This site on a bacterial phosphoesterase asks a binder to handle two kinds of chemistry at once. Its loops carry greasy phenylalanines and leucines alongside arginines, histidines and an aspartate. Covering the greasy groups is generally favorable, but any polar group covered with them needs a partner to replace the water it loses.

The target sequence: MRIGVISDTHGLLRPEALEALAGVEHILHAGDVGGIEILERLRTVAPVTAIRGNVDGFGPCAQLPETEVAELGGQTIYMLHDALALDLNPEAAGFAAVVSGHSHQPKMEWRKGVLFFNPGSAGPRRFSLPISVGFLTIENGAMTPELKTLG

The starting design, a three-helix minibinder of 65 residues: QSLEEQYKEEIRKLLKYVLTGESDDEDLRQEMENARRQGASPEQMYELRKASIDYEFLKLLKAQQ

Predicted complex (target, then binder):
């Protein structure tokens, strides 16, 4: 199962991001969506699970959950926008991954068998940070992360 | 350009937009116009982007350690 991971769109959905996500079976949006139309456009590609970020306090996105548990490919993925706000032990909870955004920094790190994954920002450029998306591939009970720079 | 110079540039662009309604940064302009359409006041637009820039800057400083 190939999962697209996108974050921090801030109301800007780049054509390159949609192209990169083509063919994924599910999309995770890790928050700071910036408008429900972003999710509507992503849903033309695959089913979307989205959480609320800091800029999502207005309009329909204000009803997005602050955290989510996604059951995908026989794995459990925990989502929260700010990884520093994590208030549980993901290994003890049986999570395969913790997906977050907020920093706009693409990052992957394994801690005690749990993947901590940030796809970076697919939206407005900040500092010298890349514009990026991520992927999680689940096969044979294993999860393989990938980061893709769009520019 | 140092990280501190990049931070100053991010703040300068934000203040220019808030004070004049103009920006040479198309991404910033689109983000701020979208926030306004979503119902954010000018003060909220400033506060939200400033908080985001500050957080991103602090994370980048930590990554240099």

All structures and outcomes here are computed predictions, unverified by experiment. Each round mutates the incumbent, the best design so far, and mutations always refer to the binder.

## Round 1: L3F and R49G

In helix 1, L3 rests against the target's F127. In helix 3, R49 touches the target's R126 despite their shared positive charge. The predicted outcome of L3F with R49G is a greatly destabilized complex, and both are dropped.

The variant has no reliable placement on the target. Glycine may weaken helix 3, or phenylalanine may crowd F127, but the effects cannot be separated.

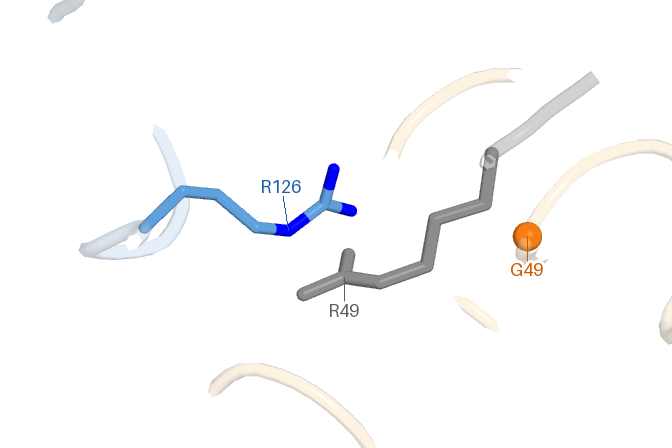
R49G beside target R126, with the old side chain in gray, the new in orange and the target in blue. Each close-up shows one of several predicted models, with close polar atoms joined by dashes; a bond that most other predictions lack is treated as absent in the text.

## Round 2: E31A and L48F

Binder E31 hydrogen-bonds to target H10, touches P124 and forms a salt bridge with R126, while binder L48 leans on target F58. With E31A and L48F applied, binding is expected to be sharply reduced, so the incumbent stays.

No convincing bound arrangement emerges. Alanine cannot supply glutamate's polar interactions, and a ring at position 48 may be too bulky.

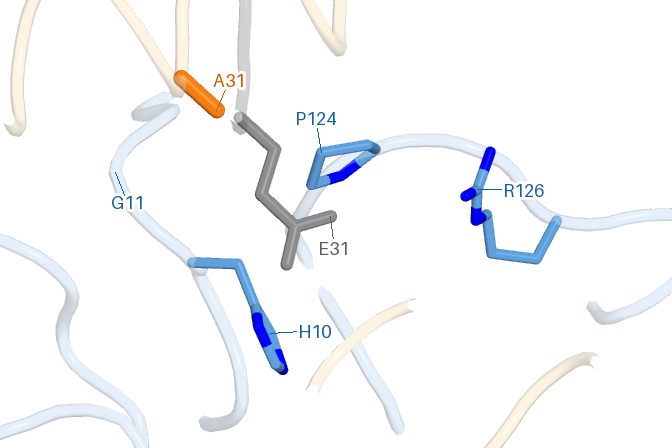
E31A with target H10, G11, P124 and R126.

## Round 3: L48M

This time L48, the neighbor of target F58, changes alone. Versus the incumbent, L48M is predicted to bind worse and is discarded.

Methionine keeps the F58 contact and reaches target V55, but binder S52 loses its hydrogen bond to target R126. The longer side chain may nudge helix 3 out of position, making the extra contact a poor trade.

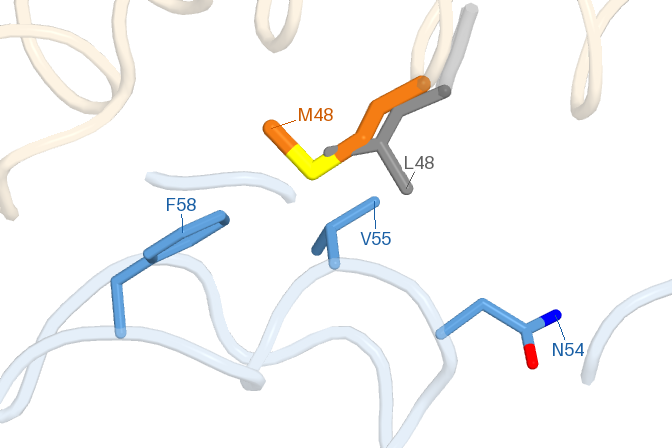
L48M with target N54, V55 and F58.

## Round 4: E10D and Q38V

Binder E10 lies against target F127 and hydrogen-bonds to its backbone. Binder Q38 only grazes the target around G34 and F58. After E10D and Q38V, modelled binding deteriorates severely, and neither is kept.

The new contacts are too uncertain to read. Aspartate keeps the charge but may be too short to reach the backbone, and both replacements are poorer helix formers than the originals.

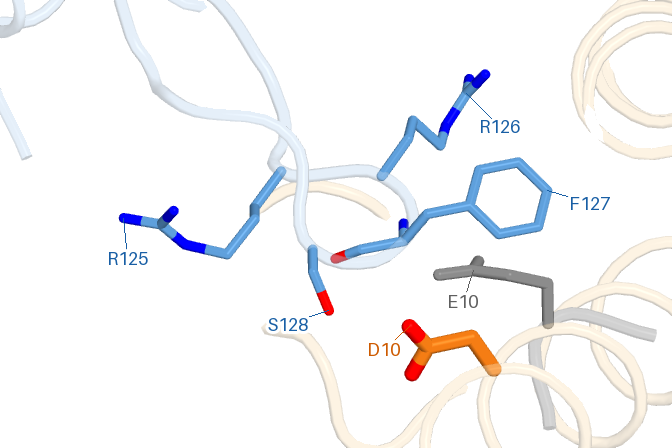
E10D, overlaid on the incumbent's pose, with target R125, R126, F127 and S128.

## Round 5: Y7R and E31D

Binder Y7 helps cover target F127, and E31 engages target H10, P124 and R126. The computed outcome of Y7R with E31D is a far less stable complex, leaving the incumbent in place.

Where the variant would sit is unclear. Putting a charge beside F127 could be costly, as could pulling the carboxylate at position 31 back from its partners.

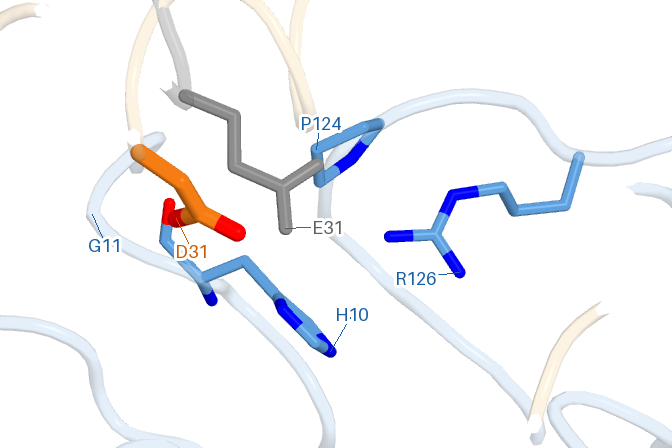
E31D, overlaid on the incumbent's pose, with target H10, G11, P124 and R126.

## Round 6: D27L and R49F

Binder D27 forms a salt bridge with target R14, touches P124 and hydrogen-bonds to the R125 backbone. Binder R49 adjoins target R126. With D27L and R49F applied, predicted binding falls steeply, and the pair is rejected.

No dependable complex is available to inspect. Phenylalanine removes a like-charge pairing, but leucine forfeits aspartate's polar interactions, which may matter more.

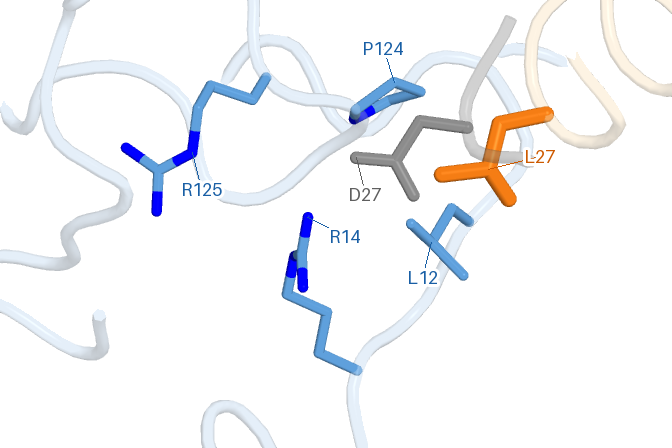
D27L with target L12, R14, P124 and R125.

## Round 7: Q6M and Q38L

Binder Q6 touches target F127 and hydrogen-bonds to both the backbone and side chain of S128, whereas Q38 sits at the fringe of the interface. Versus the incumbent, Q6M with Q38L is expected to bind far worse and goes no further.

The binding geometry is unresolved. Losing the bonds to S128 is a plausible cause, though Q38L may contribute.

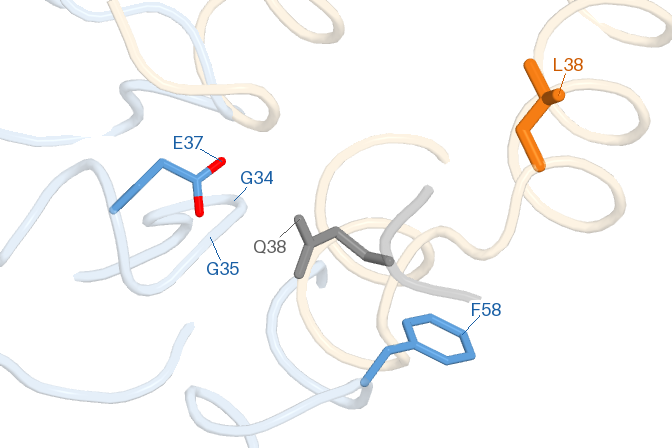
Q38L, overlaid on the incumbent's pose, with target G34, G35, E37 and F58.

## Round 8: Q38M and E56V

Unlike the peripheral Q38, binder E56 nestles among target S103, H104, R126 and F127, with a hydrogen bond to H104 and a salt bridge to R126. Under Q38M and E56V, computed binding deteriorates badly, so both are dropped.

The variant finds no well-defined position. Valine is probably too short and nonpolar for the pocket around position 56, although its effect is not isolated.

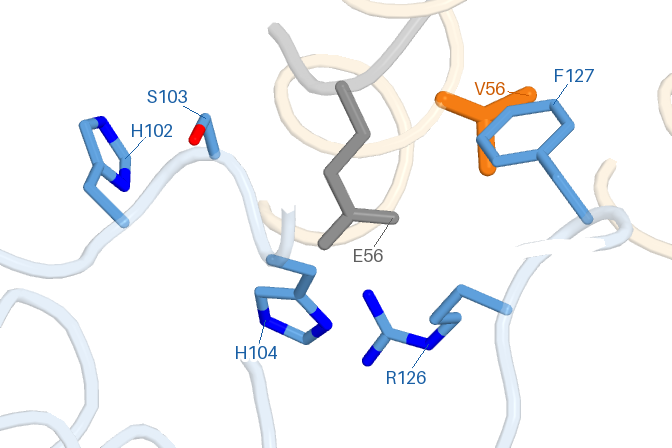
E56V, overlaid on the incumbent's pose, with target H102, S103, H104, R126 and F127.

## Round 9: Y55R

Binder Y55 hydrogen-bonds to target D82 and fits against L84, H102 and S103. The predicted outcome of Y55R is a strongly destabilized complex, and tyrosine stays.

Arginine might seem a natural partner for D82, yet no trustworthy bound structure results. The site likely needs tyrosine's combination of a flat ring and a well-placed hydroxyl.

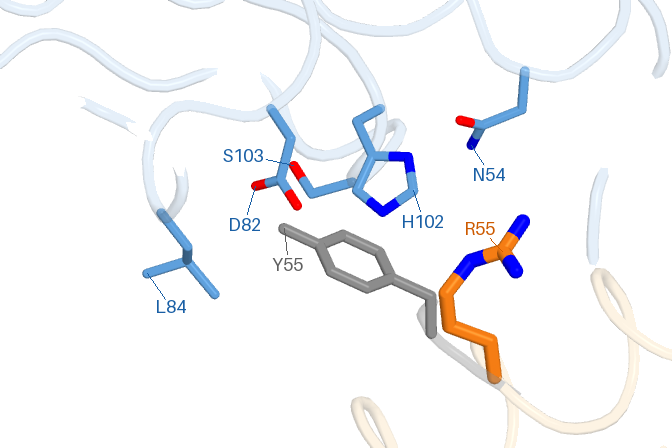
Y55R with target N54, D82, L84, H102 and S103.

## Round 10: A40P and E56Q

A40, in the binder loop before helix 3, touches target F58, while E56 bonds with target H104 and R126. With A40P and E56Q applied, binding is predicted to be enhanced, and this variant becomes the incumbent.

Q56 keeps the H104 hydrogen bond, exchanges the R126 salt bridge for a hydrogen bond, and gains another to the target's H102 backbone. An amide can donate as well as accept, which may suit this pocket. P40 still meets F58 and may stiffen the loop, although binder L48 loses its hold on that ring. Either mutation could account for the gain.

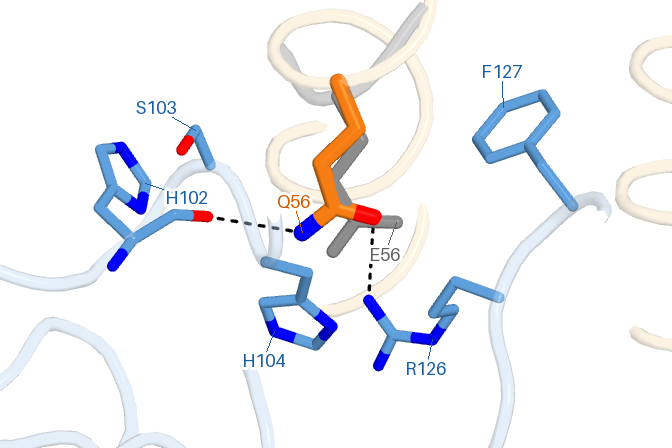
E56Q with target H102, S103, H104, R126 and F127.

## Round 11: L48V

Binder L48 now only brushes target N54 and F58. Versus the incumbent, L48V is predicted to bind better and is carried forward.

Valine settles against target N54 and V55. Given the methionine result, a compact side chain may let helix 3 seat more comfortably. Contacts shift elsewhere too: binder E10 reaches target R126, D27 reaches target L12, and Q38 hydrogen-bonds to the target's G34 backbone. Losses include the backbone hydrogen bond made by D27 and the salt bridge made by E31.

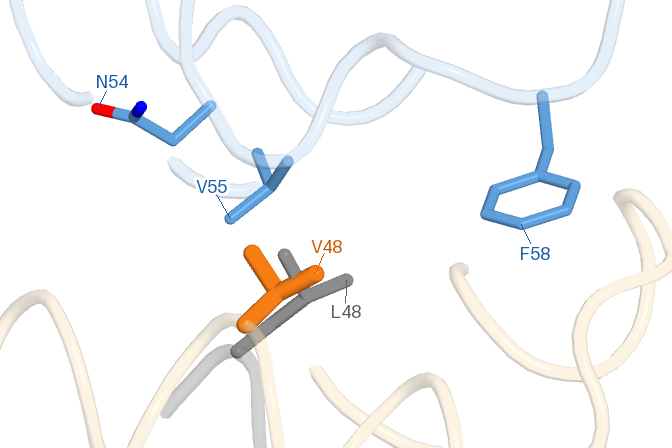
L48V with target N54, V55 and F58.

## Round 12: R49Y

Binder R49 now touches target V55 and remains near the positive R126. With R49Y, modelled binding holds about steady, so the incumbent keeps its arginine.

Tyrosine preserves the V55 contact and removes the like charge. Binder E31 regains its salt bridge, but V48 slips off target N54, among other exchanges. These may cancel out, or the repulsion may cost little to begin with.

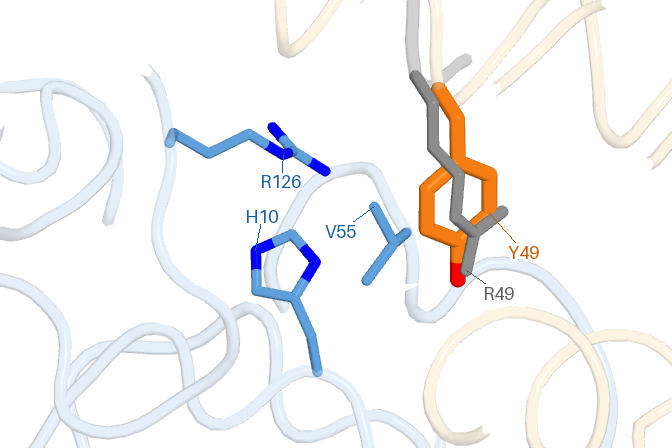
R49Y with target H10, V55 and R126.

## Round 13: Q30I and K59Q

In helix 2, Q30 scarcely reaches target L12, and in helix 3, K59 rests on target S103. The predicted outcome of Q30I with K59Q is a more stable complex, and both join the incumbent.

I30 makes a hydrophobic contact with L12, and the salt bridge from binder E31 to target R126 returns. Q59 leaves S103 and only skims target L84 and Q105. Covering L12 is an attractive explanation, but removing a positive charge near an arginine-bearing surface could also help.

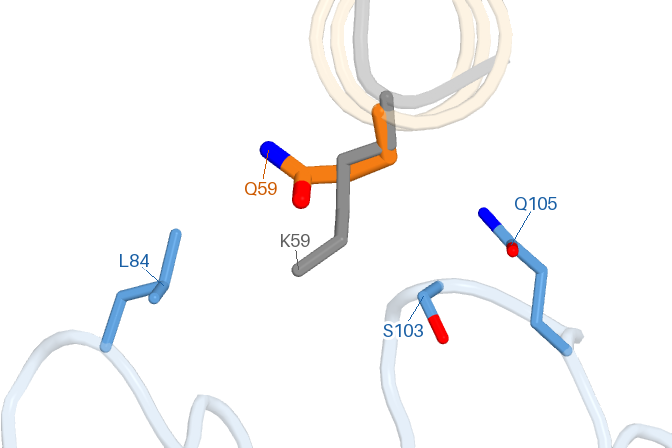
K59Q with target L84, S103 and Q105.

## Round 14: D27Q

Binder D27 touches target L12 and P124 and pairs with the charge of R14. With D27Q applied, binding is expected to be roughly maintained, and the mutation is not adopted.

Glutamine retains the L12 and P124 contacts and hydrogen-bonds to target R14 and the R125 backbone. Neutral hydrogen bonds can apparently stand in for this salt bridge.

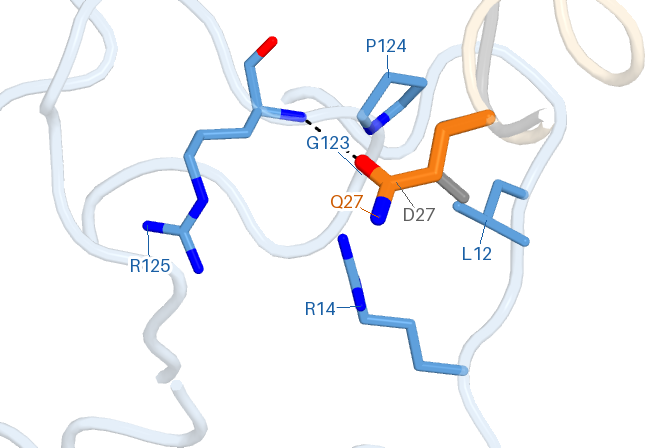
D27Q with target L12, R14, P124 and R125.

## Round 15: E31Q and S52A

Binder E31 engages target H10, P124 and R126, while binder S52 makes only glancing contact with target N54, H102 and R126. Versus the incumbent, E31Q with S52A is predicted to bind far worse and is rejected.

Q31 keeps the H10 and P124 contacts but loses the salt bridge, and binder I30 comes away from target L12. The missing charge is a reasonable suspect. Still, round 11 brought a gain while losing the same bridge, and S52A may share the blame.

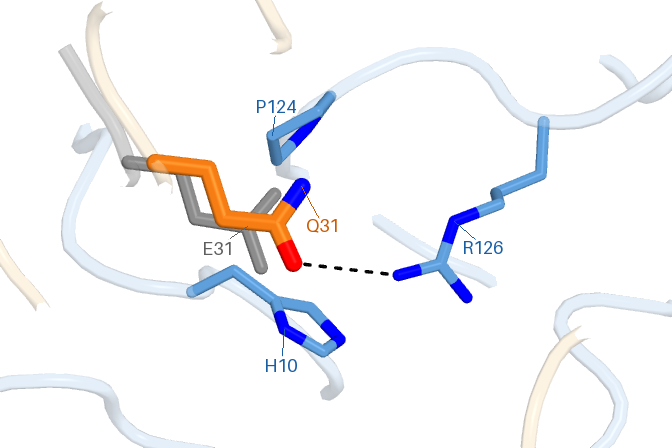
E31Q with target H10, P124 and R126.

## Round 16: Q38W

Binder Q38 now lies against target F58. After Q38W, computed binding holds roughly level, and the incumbent stands.

Tryptophan spreads across target I36, F58, G59 and P60. The contacts do not explain why this wider footprint brings no benefit.

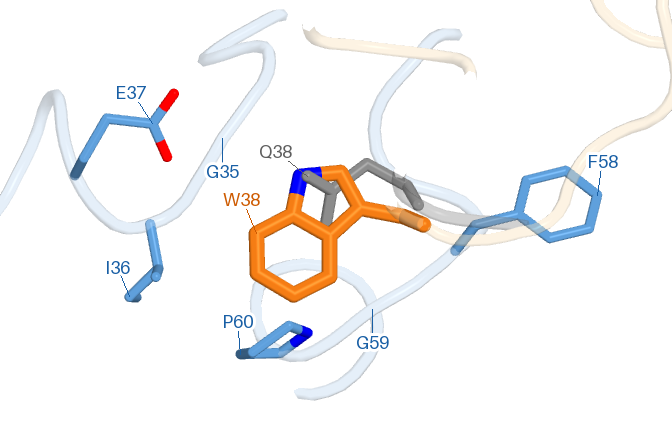
Q38W with target I36, F58, G59 and P60.

## What this target wants

The best design overall comes from round 13 and carries Q30I, A40P, L48V, E56Q and K59Q. It is predicted to bind far better than the start, with a confidently modelled interface.

Its sequence: QSLEEQYKEEIRKLLKYVLTGESDDEDLRIEMENARRQGPSPEQMYEVRKASIDYQFLQLLKAQQ

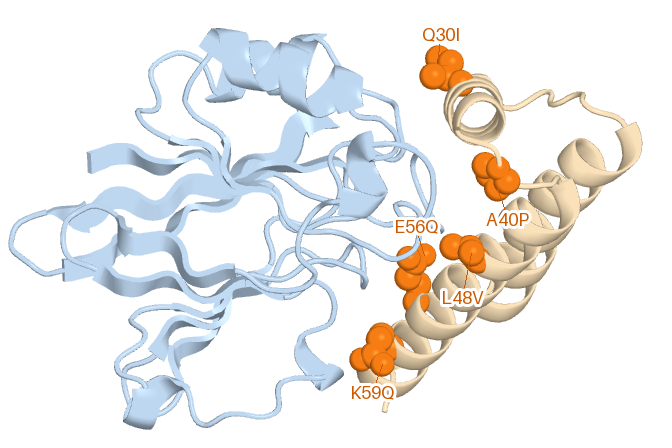
The whole final complex, with the target in pale blue, the binder in pale orange and side chains that differ from the start as orange spheres.

The predictions favor a binder that surrounds target F127 with nonpolar and aromatic side chains, here L3, Y7, I53, F57 and L60, while its Q6 and E10 hydrogen-bond to the same target loop. Tyrosine at binder position 55 suits target D82 and its neighbors. Paired mutations suggest, less directly, a long polar side chain at 56, glutamate at 31 facing target H10 and R126, a hydrophobic residue at 30 over target L12, and proline at 40 beside target F58.

At binder position 48, compact valine is favored over longer side chains. Other positions allow some latitude: 27 accepts glutamine, 49 tyrosine and 38 tryptophan, each without a clear predicted gain.

The clearest things to avoid are arginine at 55 and methionine at 48. The paired results also argue against shortening the glutamates at 10 and 31, placing glycine within helix 3, or making 6, 27 or 56 nonpolar. Overall, the predictions favor snug hydrophobic contacts that leave the target's polar groups with partners.